A phenylalanine on a loop was the landmark of this site, with several binder side chains gathered around its ring. It belonged to the target, a Clostridia protein annotated as containing a putative catalytic core domain of the NTP pyrophosphohydrolase MazG. The binder was a 123-residue nanobody.

Target sequence: MDKKSQEFKNLIYDLANGSLDLAHFPVAESKYVENEYEEGKLCSNLYSEMRDAYDRICTRLGKSDQEDRDVEIIINNLLDIGKYLSMKMYDYGYLFSTNKI

Starting nanobody: QVQLVETGGGLVQAGGSLRLSCVASGGTSRINAMGWFRQAPGKERDFVAGIIWSSGLTYYQDSVKGRFTISRDNAKNTVYLQMNSLKPEDTAVYYCKAGLKDRFVPVILEEVWGRGTLVTVSS

Predicted structure:
Amino acid sequence: MDKKSQEFKNLIYDLANGSLDLAHFPVAESKYVENEYEEGKLCSNLYSEMRDAYDRICTRLGKSDQEDRDVEIIINNLLDIGKYLSMKMYDYGYLFSTNKI
Amino acid sequence: QVQLVETGGGLVQAGGSLRLSCVASGGTSRINAMGWFRQAPGKERDFVAGIIWSSGLTYYQDSVKGRFTISRDNAKNTVYLQMNSLKPEDTAVYYCKAGLKDRFVPVILEEVWGRGTLVTVSS
């Protein structure tokens, strides 16, 4: 697979985010890319704190359904920014490691 | 709670075709991946084909590449397995599986299996 392709970057991103079910998809790259949402890892801990904080905010705001549109926007936009920057960092890593310029 | 129902199994002659369907219901927004496994008598359940819901990327066991095609219909929460050029060794109970993600991040937190549908390929 072309390591510059969007398909390859999506695969690496999905592996790192624990999105691939390795029992369903025996993917060779899983030998090199760790699931960063495994119990005890930083991303897992930060996500749990985010979920707890969101619940507390909704409670303080009196949200009986435990949802708030503005908090949803904050969370989802930050996740989208992180994904975008992750893909850009991959491209920069590839560019500088090959030194073809 | 996500539930999966497979249909389309049956008896077919070698060289023939079948199309399996798996309809997902209940909490389907949590689905991040779906796929097919099969279990022949006395054997372990083996991966056949899978699809990542968000990207549409597909994966196949080597023995079915070029013969089987997995596809999806997002509006119906359905995944299909088109099986062509069937061989007697394809005889198995075929199971649908779904990987369920978290609300915000696409981490798979749990997996759900269907009940299975029998495919018999006669020589």

Numbering runs sequentially along each chain, without an antibody scheme. All structures and binding effects here were predicted, so experiments might show something different. Each design was made from the best one so far, the incumbent.

## Design 1: Y59R

With Y59R, the nanobody was predicted to bind more loosely. Tyr59 in CDR2 had rested against the target's Phe25, while the arginine version could not be placed reliably. A flexible, charged side chain was probably a poor substitute for ring-to-ring packing.

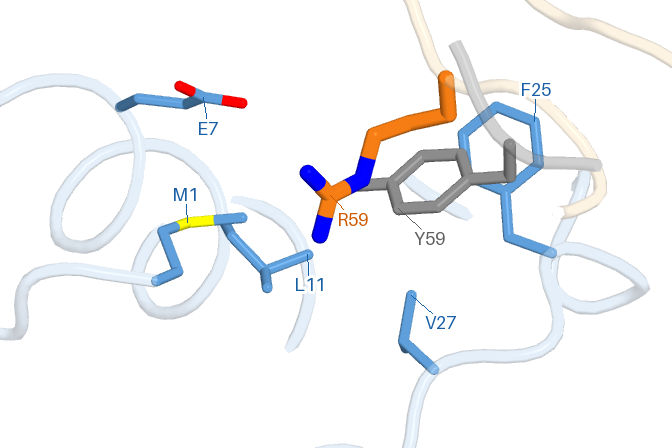
Y59R near target Leu11, Phe25 and Val27, with the old side chain gray, the new one orange and target residues blue. Here and below, any dashes link polar atoms that lie close in one sampled model; some don't hold up in repeat predictions, and the text doesn't count them.

## Design 2: I108G

The I108G swap reduced predicted affinity. Ile108 in CDR3 had packed against target Ser19 and made a backbone hydrogen bond with Gly18, but no dependable pose emerged with glycine. Glycine can still make that bond, so lost packing or a floppier loop seemed likelier causes.

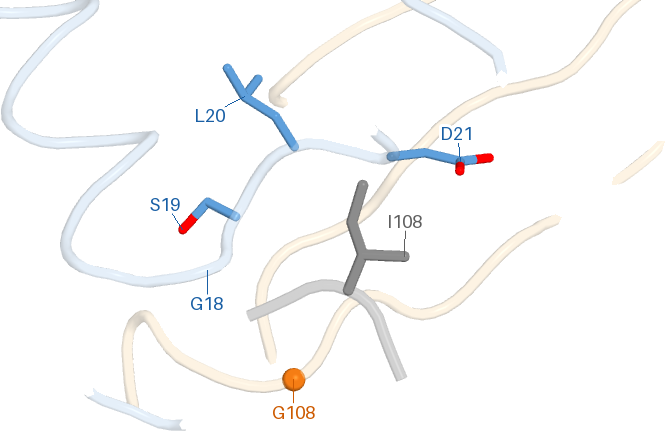
I108G beside target Gly18, Ser19, Leu20 and Asp21.

## Design 3: V105S+I108L+E110D

V105S+I108L+E110D yielded a binder expected to grip about as firmly as the incumbent. Ser105 kept valine's contacts with target Tyr37 and Tyr47 but lost Leu79. Leu108 preserved isoleucine's contacts and added target Asp21, while binder position 110 had no steady partner either way. The swaps were not kept.

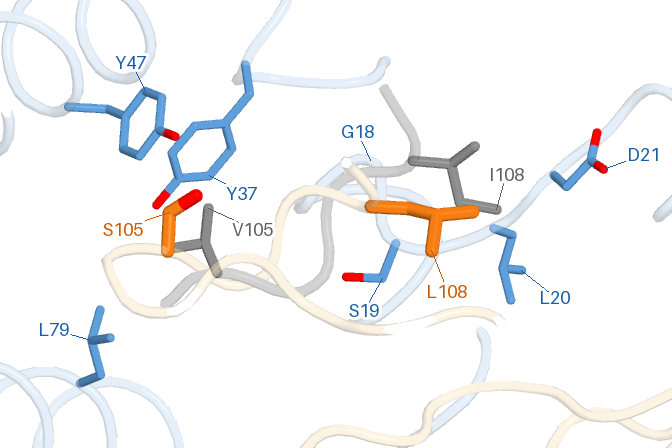
I108L and V105S with target Gly18, Ser19, Asp21, Tyr37, Tyr47 and Leu79.

## Design 4: Y59L

The Y59L variant was modelled as engaging the target less strongly than the incumbent. Tyrosine's contact with target Phe25 gave way to an uncertain pose, suggesting that hydrophobicity alone was not enough here.

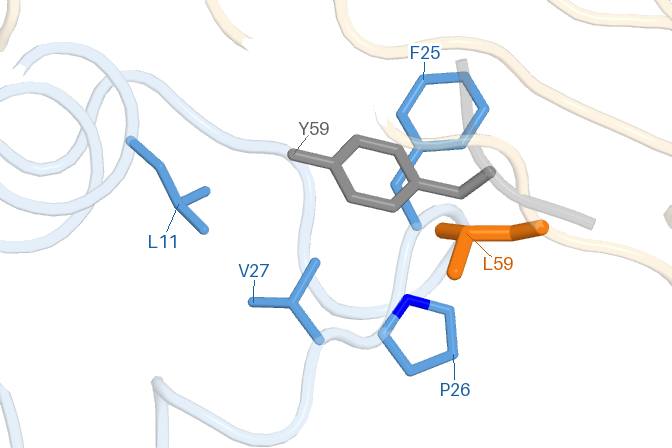
Y59L near target Phe25, Pro26 and Val27.

## Design 5: R103Y

With R103Y, the computed complex seemed more loosely bound. Arg103 in CDR3 had formed salt bridges with target Glu67 and Glu72. The tyrosine version had no convincing pose, plausibly because a neutral ring could not complement that acidic pair.

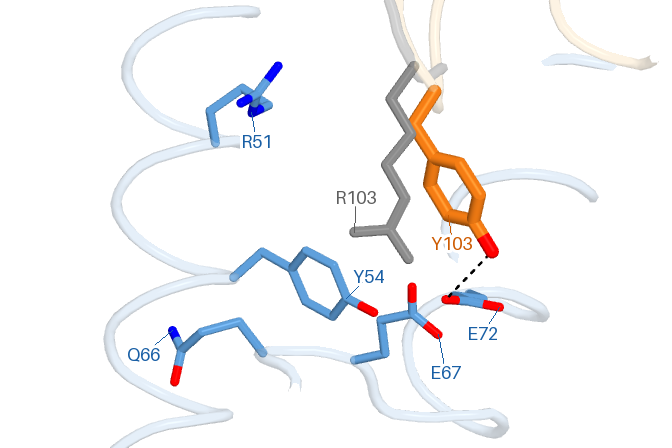
R103Y among target Arg51, Tyr54, Glu67 and Glu72.

## Design 6: W53L+G99A+I108G

Per the model, W53L+G99A+I108G probably impaired recognition. The binder's Trp53 and Gly99 had lacked steady contacts, whereas Ile108 had held target Gly18 and Ser19. No reliable pose remained. I108G had already hurt alone, and the effects of the other swaps stayed unknown.

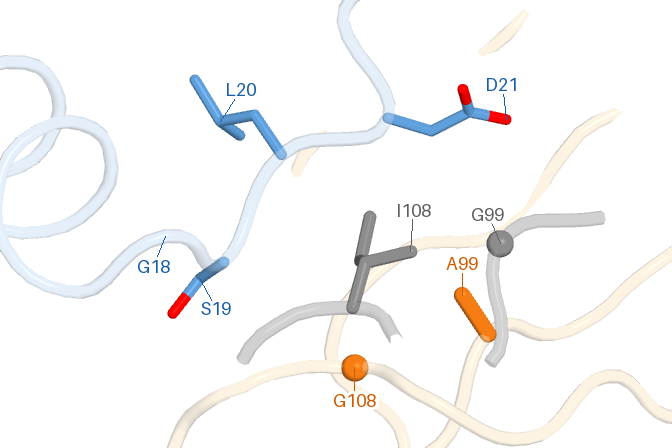
I108G and G99A beside target Gly18 through Asp21.

## Design 7: G99Y

For G99Y, the prediction was tighter binding. Where glycine had offered no side chain, Tyr99 hydrogen-bonded to target Asp21 and packed against both Asp21 and Phe25. Filling that space apparently outweighed losing the salt bridge from binder Lys97 to Asp21. This design became the incumbent.

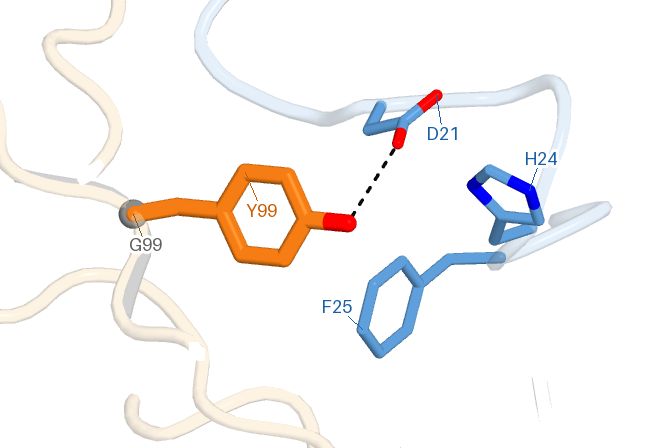
G99Y with target Asp21, His24 and Phe25, the old binder overlaid on the new pose.

## Design 8: L109V

The L109V swap lowered computed affinity. In the new incumbent, Leu109 lay against target Ser19 and Leu20. Valine made no lasting contact, perhaps because it was too short to reach.

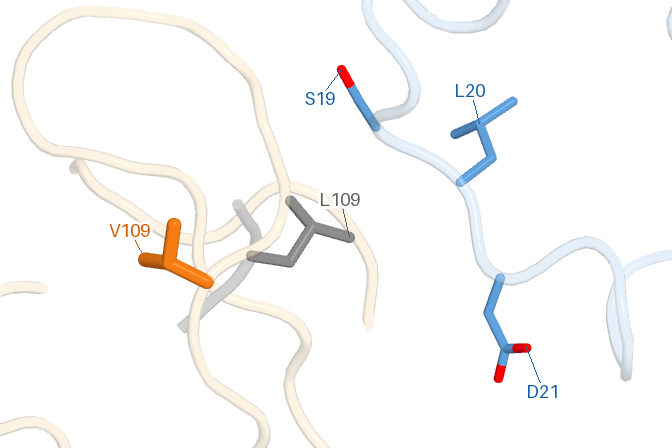
L109V near target Ser19, Leu20 and Asp21.

## Design 9: V105A

V105A gave a predicted grip about as firm as the incumbent's. Alanine still met target Tyr37 and Tyr47, suggesting that a methyl group sufficed. Nearby CDR3 residues gained packing while the binder's Leu109 lost its contacts. The incumbent stayed.

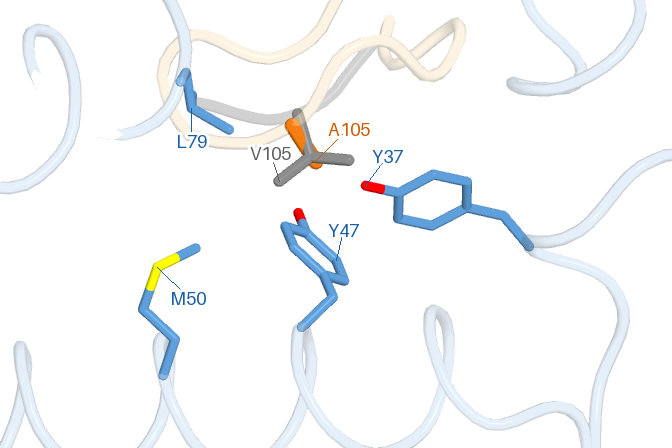
V105A among target Tyr37, Tyr47, Met50 and Leu79.

## Design 10: N32D+S54H+V105I

The N32D+S54H+V105I variant engaged the target far less strongly in the model. Asn32 had hydrogen-bonded to target Ser19, Ser54 to target Asn10 and Asp14, and Val105 had touched target Tyr37 and Tyr47. The new complex had no trustworthy pose. Disrupted hydrogen bonds or crowding were plausible, but no single swap could be blamed.

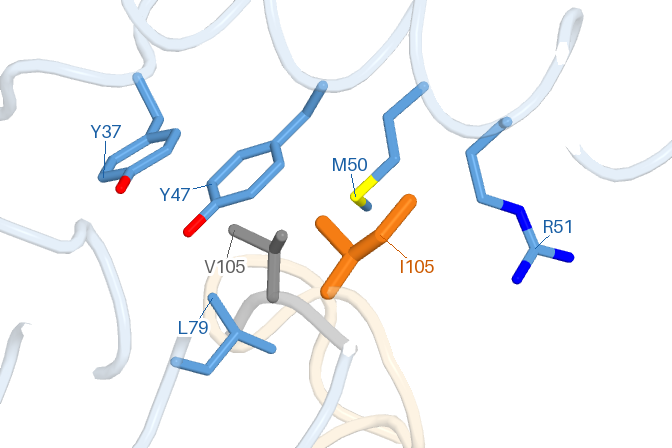
V105I among target Tyr37, Tyr47, Met50 and Leu79.

## Design 11: G50A+S55G

With G50A+S55G, the predicted complex seemed far more loosely bound. Gly50 had grazed target Phe25, and Ser55 had leaned on target Leu11. The variant could not be placed with confidence. An added methyl might have crowded Phe25, or the new glycine might have loosened CDR2.

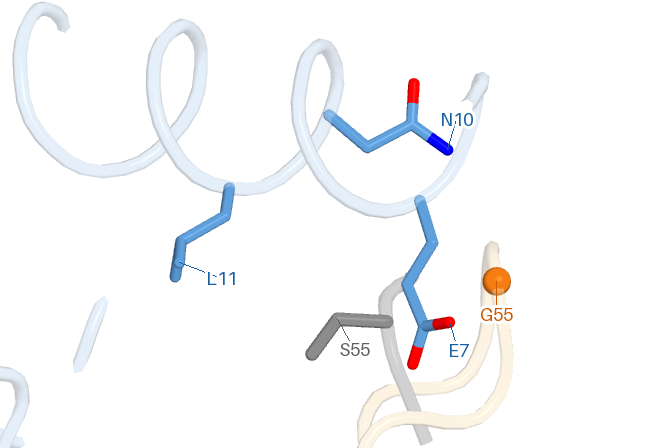
S55G near target Glu7, Asn10 and Leu11.

## Design 12: S55A

According to the model, S55A probably left recognition intact. Alanine sat against target Leu11 as serine had, so the hydroxyl appeared dispensable. The swap was not carried forward.

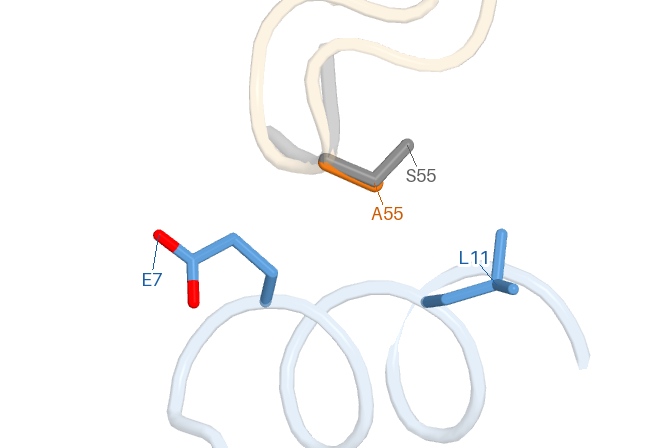
S55A beside target Glu7 and Leu11.

## Design 13: S55D+L109A

For S55D+L109A, predicted binding was much looser. Asp55 only brushed target Glu7 and Leu11, where serine had packed against the latter, and Ala109 lost leucine's hold on target Ser19 and Leu20. Charge repulsion near Glu7 and lost packing could both have contributed.

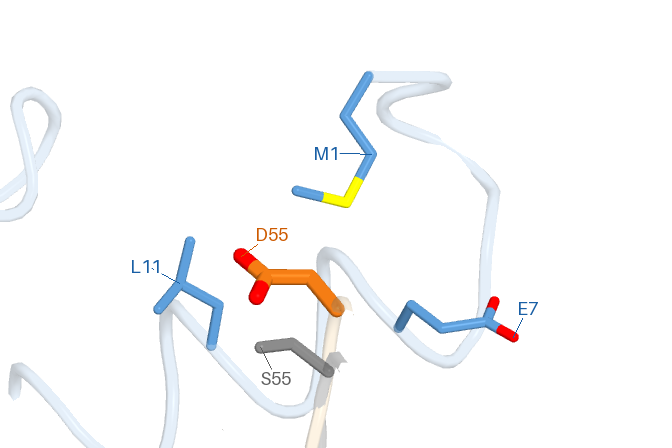
S55D near target Met1, Glu7 and Leu11.

## Design 14: I51R+Y99G+L109D

The I51R+Y99G+L109D swaps sharply reduced predicted affinity. Arg51, like isoleucine, merely skimmed target Phe25. Gly99 gave up target Asp21 and Phe25, and Asp109 lost target Ser19 and Leu20. The binder's Lys97 regained its salt bridge to Asp21, apparently too little to compensate.

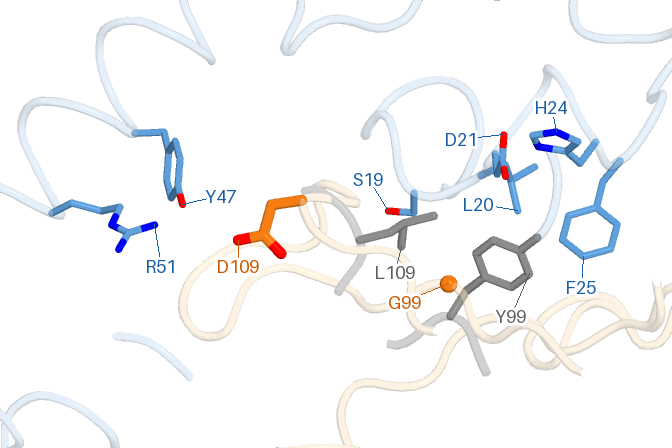
Y99G and L109D with target Ser19, Leu20, Asp21 and Phe25.

## Design 15: Y99W+I108L+E110D

Y99W+I108L+E110D yielded a binder predicted to grip more firmly than the incumbent. Trp99 kept tyrosine's contacts, including the hydrogen bond to target Asp21, and its larger ring also reached His24. Ile108 had been resting on target Tyr47; Leu108 instead lay along Ser19, Leu20 and Asp21, with a backbone hydrogen bond to Gly18.

On the binder, position 110 still had no steady partner, and Leu109 lost its contacts. Better coverage of the target loop may have explained the gain, though the swaps were not separated. All three entered the new incumbent.

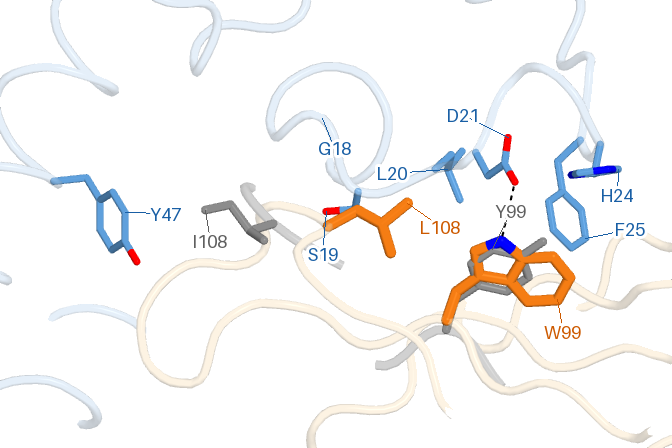
Y99W and I108L with target Gly18 through Asp21, His24, Phe25 and Tyr47.

## Design 16: N32S+V105A

The N32S+V105A variant was computed to engage the target more strongly. Ser32 kept asparagine's hydrogen bond to the backbone of target Ser19 but no longer packed there, while binder Lys101 gained that contact. Ala105 retained target Tyr37 and Tyr47, and binder Pro106 traded target Tyr13 for Tyr37.

The earlier neutral result for V105A hinted at a role for N32S, but the background had since changed. Both swaps were carried forward.

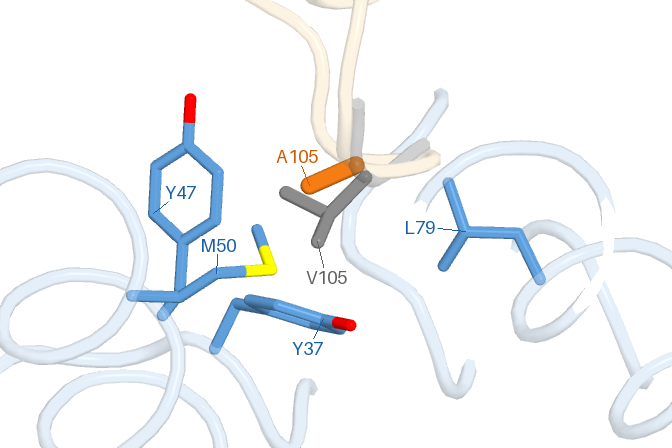
V105A with target Tyr37, Tyr47, Met50 and Leu79.

## Design 17: S54E+S55T+Y59L

With S54E+S55T+Y59L, the modelled complex seemed far more loosely bound. Glu54 kept target Asn10 but lost serine's hydrogen bond to Asp14, which its charge might also have repelled. Thr55 packed against target Asn10 and Leu11, where serine had made only glancing contacts. Leu59 still touched target Phe25 but lost tyrosine's packing and hydrogen bond with Pro26. Only Y59L had been tested alone, and it had hurt then.

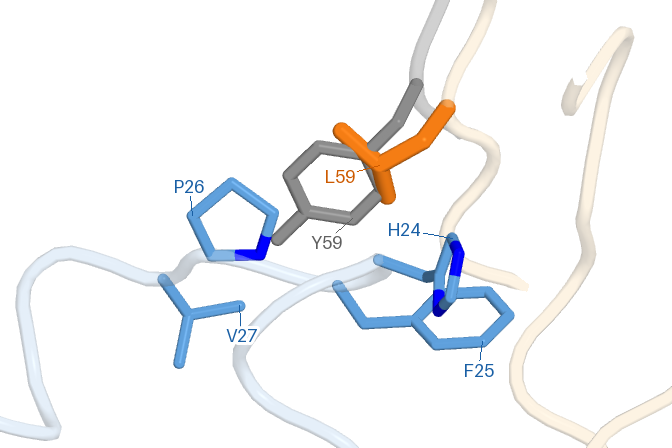
Y59L beside target His24, Phe25, Pro26 and Val27.

## What the predictions favored

Design 16 was the best overall, with far better predicted binding than the start. It carried N32S+G99W+V105A+I108L+E110D.

Final nanobody: QVQLVETGGGLVQAGGSLRLSCVASGGTSRISAMGWFRQAPGKERDFVAGIIWSSGLTYYQDSVKGRFTISRDNAKNTVYLQMNSLKPEDTAVYYCKAWLKDRFAPVLLDEVWGRGTLVTVSS

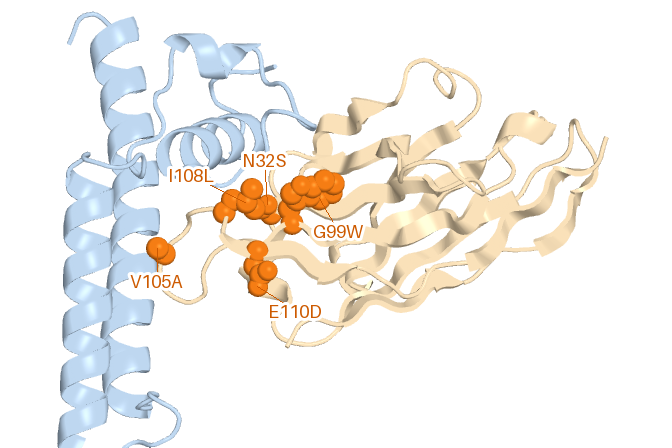
The final complex, with the target pale blue, the binder pale orange and side chains that differ from the start as orange spheres.

The predictions favored a binder that wrapped the target loop from Gly18 to Pro26. That meant a large aromatic able to donate a hydrogen bond at binder position 99, tyrosine at 59, and leucine or isoleucine at 108. Serine or asparagine at 32 bonded to the loop's backbone, while the binder's Ala33, Phe37, Phe47 and Ile52 supplied further packing.

Along the target's helices, the favored design kept binder Ser54 against target Asn10 and Asp14, Asp102 opposite target Arg51, Arg103 between target Glu67 and Glu72, and Phe104 against target Tyr54 and Ile75. Asp102 and Phe104 were never varied, so their case rested on contacts alone. Small side chains sufficed at binder positions 55 and 105.

The clearest things to avoid, by these predictions, were losing the ring at 59, removing the positive charge at 103, putting glycine at 108 and shortening Leu109, although that leucine's contacts came and went. Acidic residues at 32, 54, 55 or 109 also looked unfavorable, but were only ever seen alongside other swaps.